Substitutions in a minibinder against a bacterial SnoaL-like protein

The target is a bacterial protein containing a SnoaL-like domain, and the sequence used may be one domain of a larger chain. The site is a largely helical surface bordered by strands and loops, and the binder has 63 residues. All structures and binding effects described here are computed, and none has been measured.

Target sequence: MTQEIVMDANAYDLSQKTAEIMRRYNDVFQRHDPSALAELVAEDCVIENTVPAPDGARHAGKEACVGLWTAIATQAGTRFDIEETFVAGDRATIRWRYFMTDGNSLRGVNLMRVADGRIVEAMGYVKG

Starting binder sequence: SFDLSKLMKNKESALKVMEAMLEFLEPDHAEELKRIYDKLESGEISLEEAKEEFSDFMDRLMQ

The site centres on a target helix that runs through K62, E63, A64, V66, G67, L68, T70, A71, I72 and T74, with several small residues along its middle. Around it lie target P34, S35 and A38 in another helix, H59 and Y98 in strands, and Q75 and T101 in loops. The binder lays its first helix along the central target helix, with further contacts from its N-terminal loop, the loop after the first helix and the end of its third helix.

Every substitution is in the binder. Each variant is made from, and compared with, the working design, meaning the best design so far. At the outset this is the starting sequence.

(1) K16R changes a lysine in the first helix that only grazes target E63 and A64. The substitution is predicted to be damaging and is not kept. Arginine makes the same faint contacts and also brushes target A60. Both side chains are positively charged and neither engages target E63 firmly, so the contacts do not explain the loss.

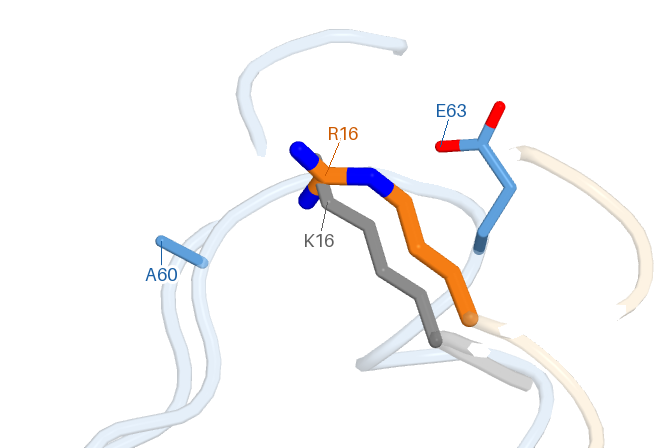
Close-up of K16R near target A60 and E63, with the old side chain in gray, the new one in orange and the target's residues in blue. In every panel, a dashed line is a polar contact in that particular model; the discussion ignores those that don't recur across predictions.

(2) S13A removes the hydroxyl of a first-helix serine that rests against target E63 and forms a hydrogen bond with it. The change is predicted to be tolerated, with no clear gain, so the working design retains serine. Alanine still sits against target E63 but without the hydrogen bond. That bond probably adds little, as is common where water can satisfy both partners.

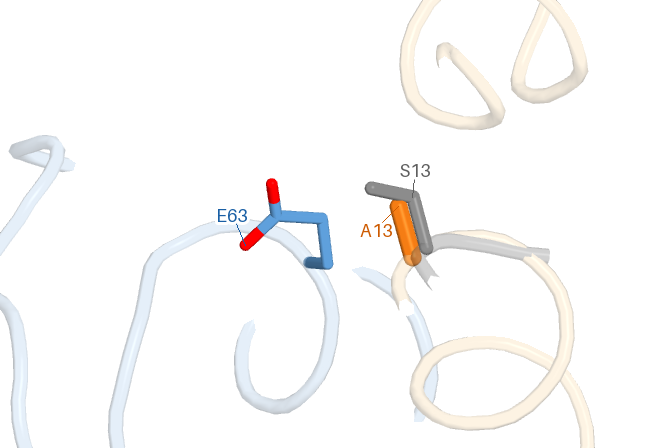
Close-up of S13A with target E63.

(3) E23R reverses the charge of a first-helix glutamate that lies against target H59 and is hydrogen-bonded to it. This is predicted to be severely damaging, and glutamate stays. The variant cannot be placed on the target with confidence. A carboxylate can accept a hydrogen bond from histidine, whereas arginine is a longer, positively charged donor and is probably a poor partner at this spot.

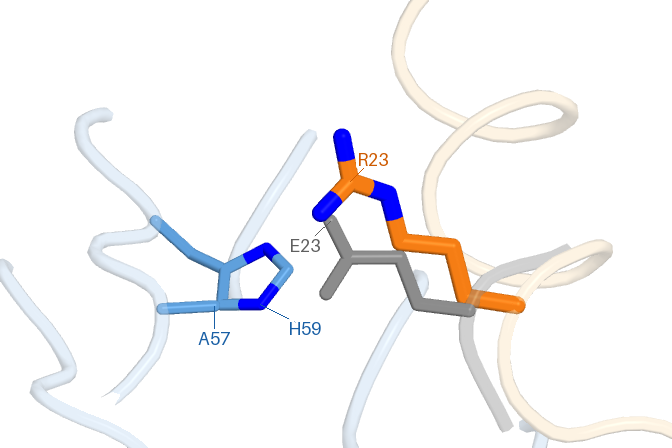
Close-up of E23R with target A57 and H59.

(4) In M21T, threonine replaces a first-helix methionine that lies across target G67 and A71. The substitution is predicted to be highly damaging and is discarded. No reliable bound arrangement emerges. Glycine and alanine leave a shallow patch on the target helix that a long, flexible, nonpolar side chain can cover. Threonine, being short, polar and branched at the β-carbon, probably cannot do the same.

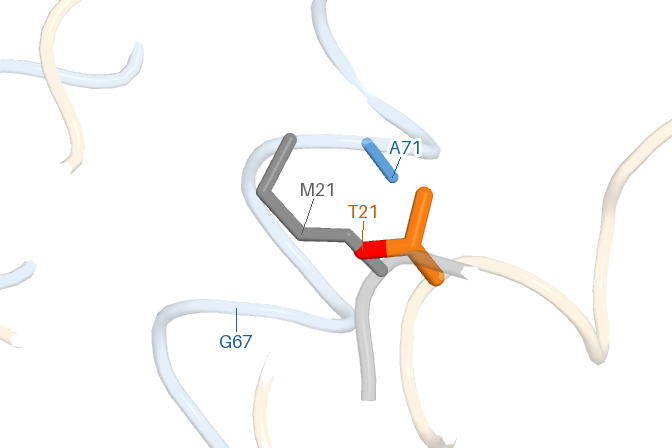
Close-up of M21T with target G67 and A71.

(5) A20Q lengthens a first-helix alanine that nestles against target A64, G67 and L68. The variant is predicted to be severely damaging to binding, so the working design is unchanged. Its position on the target is uncertain. The two helices approach closely here, and the likely problem is that glutamine has too little room and few partners for its polar amide.

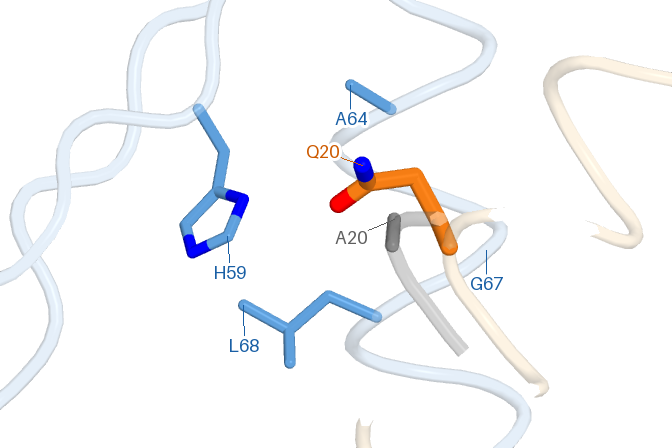
Close-up of A20Q with target H59, A64, G67 and L68.

(6) E26P alters the loop after the first helix, where glutamate makes a backbone hydrogen bond with target Q75 and another hydrogen bond with target T101. Proline is predicted to be damaging and is not adopted. It leans on target Q75 but forms neither bond, and binder F24 loses its contact with target Y98. Proline lacks both a backbone NH and a polar side chain, and it restricts the loop's shape, any of which could contribute.

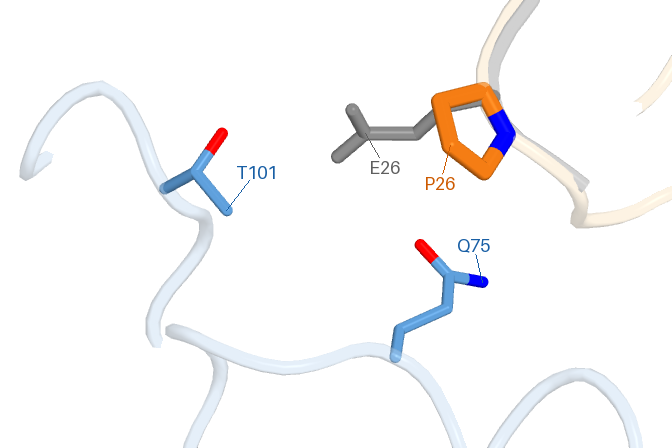
Close-up of E26P with target Q75 and T101.

(7) E26G removes the side chain of the same glutamate, the partner of target Q75 and T101. This is predicted to be strongly damaging, and E26 remains. The modelling finds no dependable placement for the variant. Glycine keeps the backbone NH that proline lacks, so that group alone is evidently insufficient. Both results fit a role for the glutamate side chain, and glycine may additionally leave the loop too mobile.

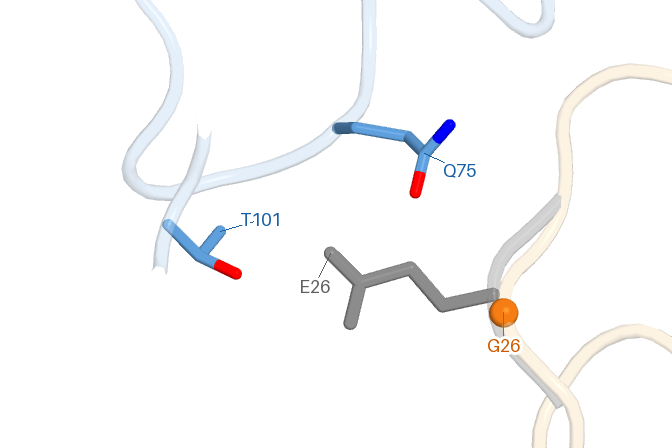
Close-up of E26G, laid onto the earlier design's pose, with target Q75 and T101.

(8) M21I puts isoleucine in place of the methionine covering target G67 and A71. The substitution is predicted to be severely damaging and is dropped. No trustworthy complex is obtained. Isoleucine is nonpolar and similar to methionine in volume, so hydrophobicity alone does not satisfy this position. Like threonine, it is β-branched and has less reach, which suggests that methionine's slender shape is what suits the close gap between the helices.

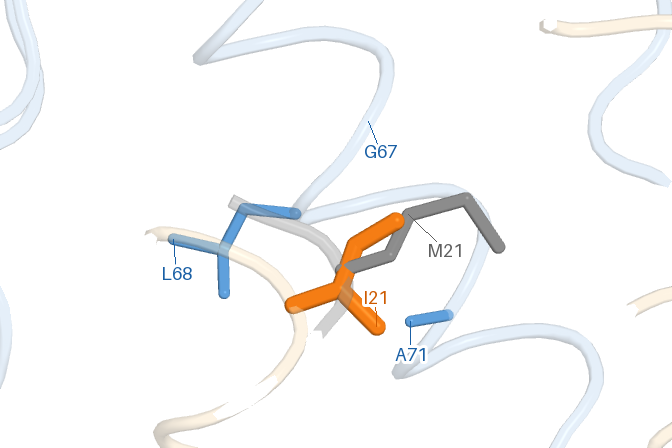
Close-up of M21I with target G67, L68 and A71.

(9) L25I swaps a leucine just beyond the first helix, in contact with target A71, for its isomer. The swap is predicted to be damaging, and leucine is retained. Isoleucine only skims target A71 and Q75. Moving the branch toward the backbone probably withdraws nonpolar surface from the spot where leucine meets the target alanine.

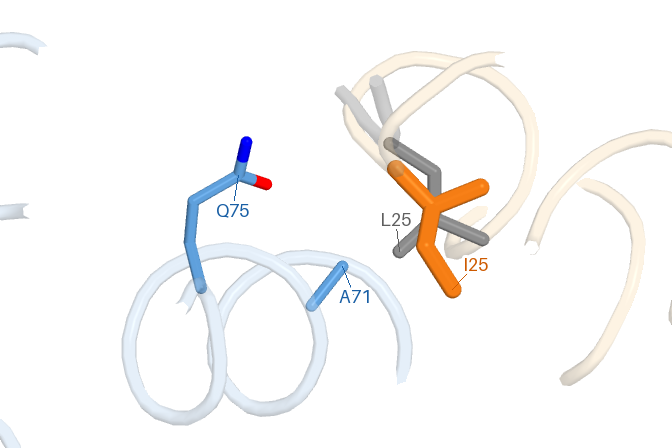
Close-up of L25I with target A71 and Q75.

(10) L4F introduces an aromatic ring in the N-terminal loop, where leucine rests on target V66 and T70. It is predicted to be tolerated, about level with the working design, and is not carried forward. Phenylalanine makes only light contact with target T70. Elsewhere, binder L7 and K16 settle against target E63 and binder M21 against target T70, while binder F24 parts from target Y98. These small gains and losses may offset one another.

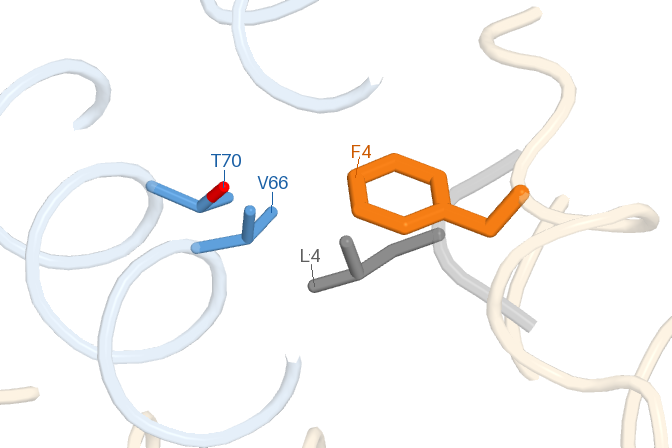
Close-up of L4F with target V66 and T70.

(11) A20G removes the methyl group that sits against target A64, G67 and L68. The substitution is predicted to be advantageous, and this variant becomes the working design. Glycine lightly touches those same residues and target H59. The hydrogen bonds from binder S13 to target E63 and from binder E23 to target H59 both disappear, so the gain does not come from added bonding. Taken with the glutamine result, it suggests that space here is tight and that glycine lets the helices fit together more comfortably, despite its usual cost to helix stability.

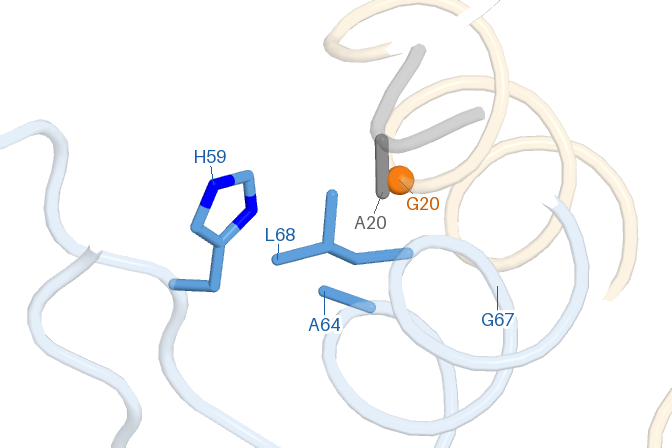
Close-up of A20G with target H59, A64, G67 and L68.

(12) F2Y, L4H, S5T and K16R are made together. In the working design, F2 lies against target P34, S35 and T70, and L4 now only brushes target V66 and T70. Binder S5 has no persistent contact, and K16 grazes target E63 and A64. The combination is predicted to be strongly advantageous, and all four substitutions enter the working design. Y2 rests on target S35 alone, H4 lightly touches target P34, T5 stays clear of the target, and R16 grazes the same residues as lysine did. Binder L7 gains contact with target E63. The more polar N-terminal loop appears to settle differently, but this variant cannot assign credit to any one change. K16R alone was unfavorable in variant 1, so it may be either a passenger or dependent on its surroundings.

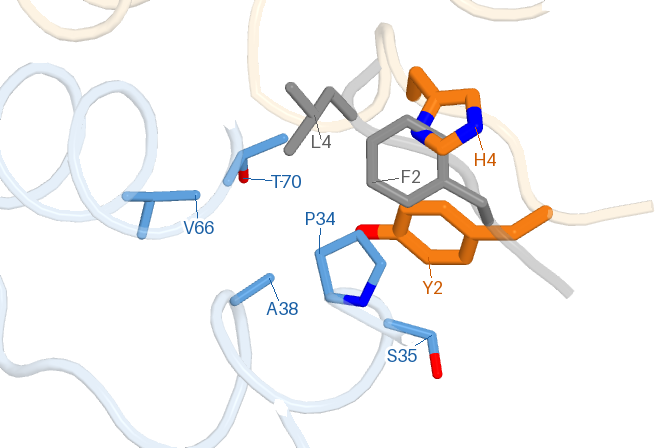
Close-up of F2Y and L4H with target P34, S35, A38, V66 and T70.

(13) Y2F takes the hydroxyl off the tyrosine that rests on target S35, restoring the original residue. The reversion is predicted to be highly damaging, so tyrosine stays. Phenylalanine again touches target P34, S35 and T70. Binder H4 moves against target V66 and T70 and hydrogen-bonds to the latter, while binder L7 loses target E63. A broader set of contacts thus accompanies a poorer prediction. The variant shows that Y2 matters in this background, although no hydrogen bond from its hydroxyl to the target explains why. It may favor a loop arrangement that suits the rest of the interface.

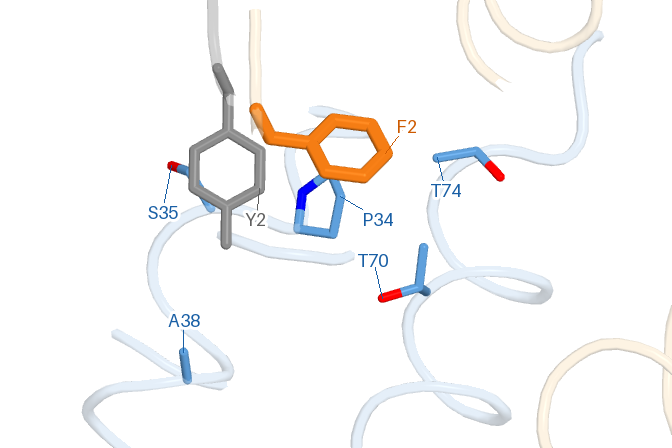
Close-up of Y2F with target P34, S35, A38, T70 and T74.

(14) V17Q replaces a first-helix valine that presses against target E63. Glutamine is predicted to be severely damaging here and is rejected. The variant has no well-defined binding position. Although its partner is charged, valine probably meets the nonpolar stem of the glutamate, a snug contact that a longer, polar side chain may disrupt.

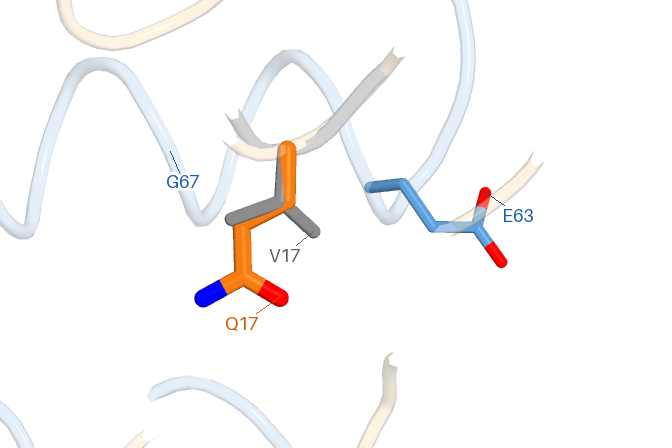
Close-up of V17Q, laid onto the earlier design's pose, with target E63 and G67.

(15) R16W, G20S, M21V and F24I together alter the binding face of the first helix. R16 grazes target E63 and A64, and G20 lies lightly against target H59, A64, G67 and L68. M21 covers target G67 and A71, while F24 contacts target A71, I72 and Q75. The set is predicted to be strongly damaging, and none of it is kept. No credible complex results, and the cause cannot be isolated. Valine at position 21 repeats the β-branching that fared poorly before, serine adds bulk at position 20, and isoleucine gives up a broad aromatic ring.

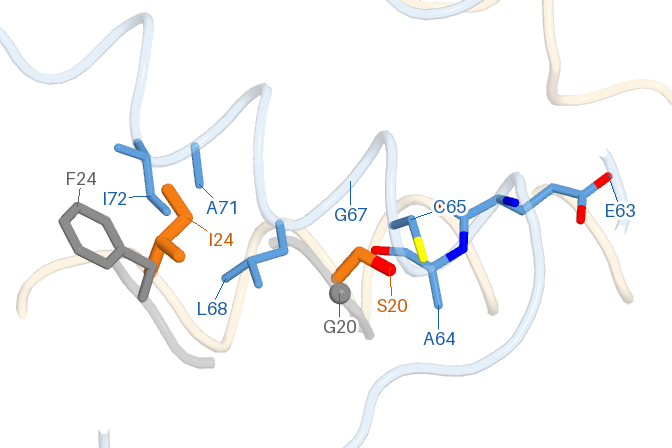
Close-up of F24I and G20S, laid onto the earlier design's pose, with target E63, A64, G67, L68, A71 and I72.

(16) H4F, R16K, L25M and M62F are spread across the interface. H4 brushes target P34, R16 brushes target E63 and A64, L25 contacts target A71, and M62, in the third helix, contacts target T74. Together they are predicted to be severely damaging, leaving the working design as it is. The variant is not confidently positioned. Each change looks moderate, but the combination may disturb both the N-terminal loop and the packing around target A71 and T74. No single substitution can be blamed.

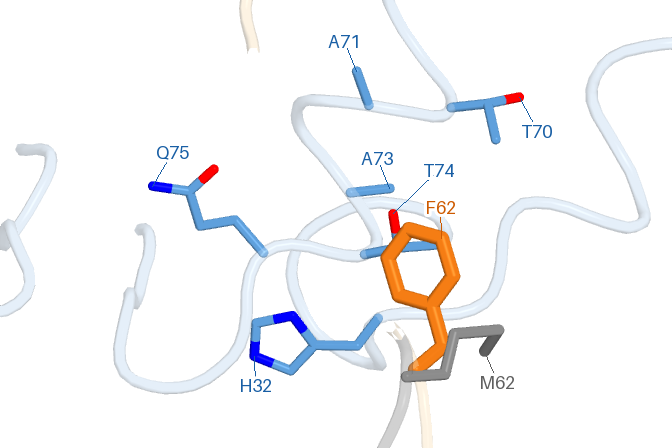
Close-up of M62F, laid onto the earlier design's pose, with target H32, T70, A71, T74 and Q75.

(17) K6L, G20Y, E23V and F24Y are combined. In the N-terminal loop, K6 rests on target A38. G20 sits at the close approach to target A64, G67 and L68, E23 lies against target H59, and F24 meets target A71, I72 and Q75. This variant is predicted to be highly damaging to binding and is set aside. Its bound geometry remains unresolved. Tyrosine at position 20 is a plausible cause, since even glutamine seems too large there, but the other changes, including the lost carboxylate at position 23, could also contribute.

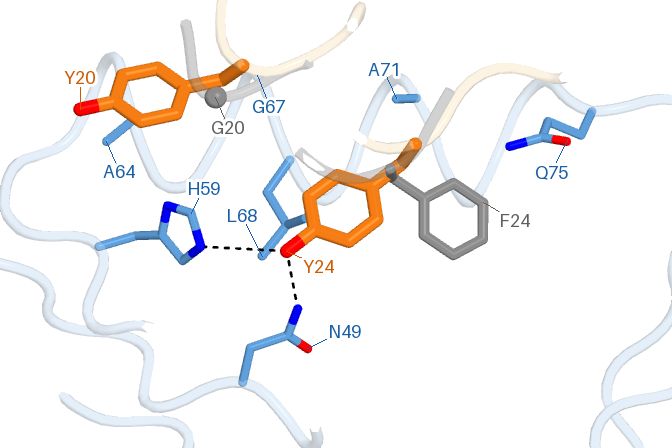
Close-up of F24Y and G20Y with target H59, A64, G67, L68, A71 and Q75.

(18) K6L, R16Y, M21L and L25A change the residues that contact target A38 (K6), graze target E63 and A64 (R16), cover target G67 and A71 (M21), and adjoin target A71 (L25). The group is predicted to be severely damaging and is not carried forward. No convincing placement is found. Shortening both M21 and L25 may leave the patch around target A71 poorly covered, though the separate effects of the four changes are unknown.

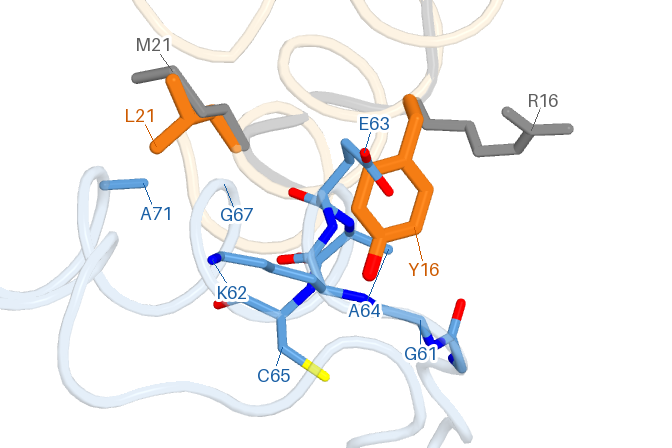
Close-up of M21L and R16Y, laid onto the earlier design's pose, with target A60, E63, A64, G67 and A71.

(19) V17T exchanges one methyl group for a hydroxyl in the valine that presses on target E63. The substitution is predicted to be damaging, and valine is retained. Threonine makes only glancing contact with target E63 and G67. Because the two residues have nearly the same shape, polarity is the likely cause. This also fits the larger loss with glutamine, which changes size as well.

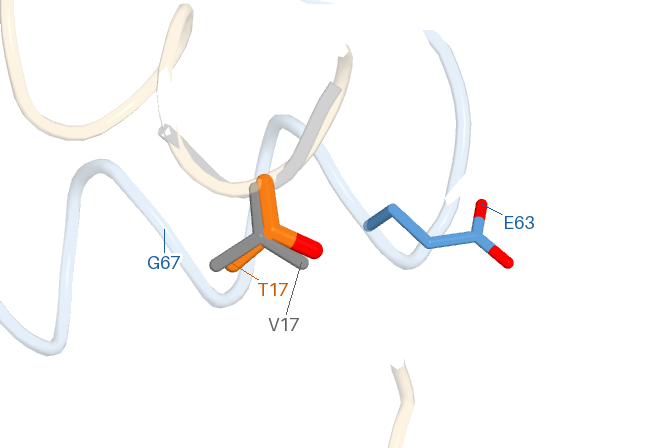
Close-up of V17T with target E63 and G67.

The best design overall is variant 12, which carries F2Y, L4H, S5T, K16R and A20G relative to the start. It is predicted to bind far better than the starting design, and its interface is modelled with confidence.

Final binder sequence: SYDHTKLMKNKESALRVMEGMLEFLEPDHAEELKRIYDKLESGEISLEEAKEEFSDFMDRLMQ

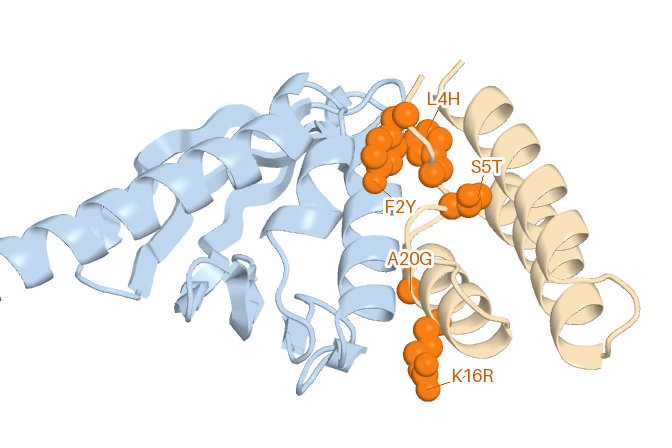
The whole final complex, with the target in pale blue, the binder in pale orange and the side chains that differ from the start as orange spheres.

The predictions favor a binder helix fitted closely against the target helix around G67 and A71. Binder position 20 does best as glycine, position 21 as long, unbranched methionine, and position 17 as compact, nonpolar valine against target E63. Leucine is preferred to isoleucine at binder position 25, beside target A71. Binder F24 spans target A71, I72 and Q75, and binder L61 and M62 cover target T74, although none of these three is varied alone.

At the edges, the predictions favor glutamate at binder position 23, against target H59, and at position 26, which hydrogen-bonds to target Q75 in the final design. In the N-terminal loop they favor tyrosine over phenylalanine at position 2, next to target S35, with binder K6 on target A38 and binder L7 on target K62, E63 and V66. Position 13 accepts serine or alanine. The changes they disfavor are bulk at position 20, β-branching at 21 or 25, polar side chains at 17, charge reversal at 23, and proline or glycine at 26. A close, well-shaped fit appears to matter more to this target than additional contacts or hydrogen bonds.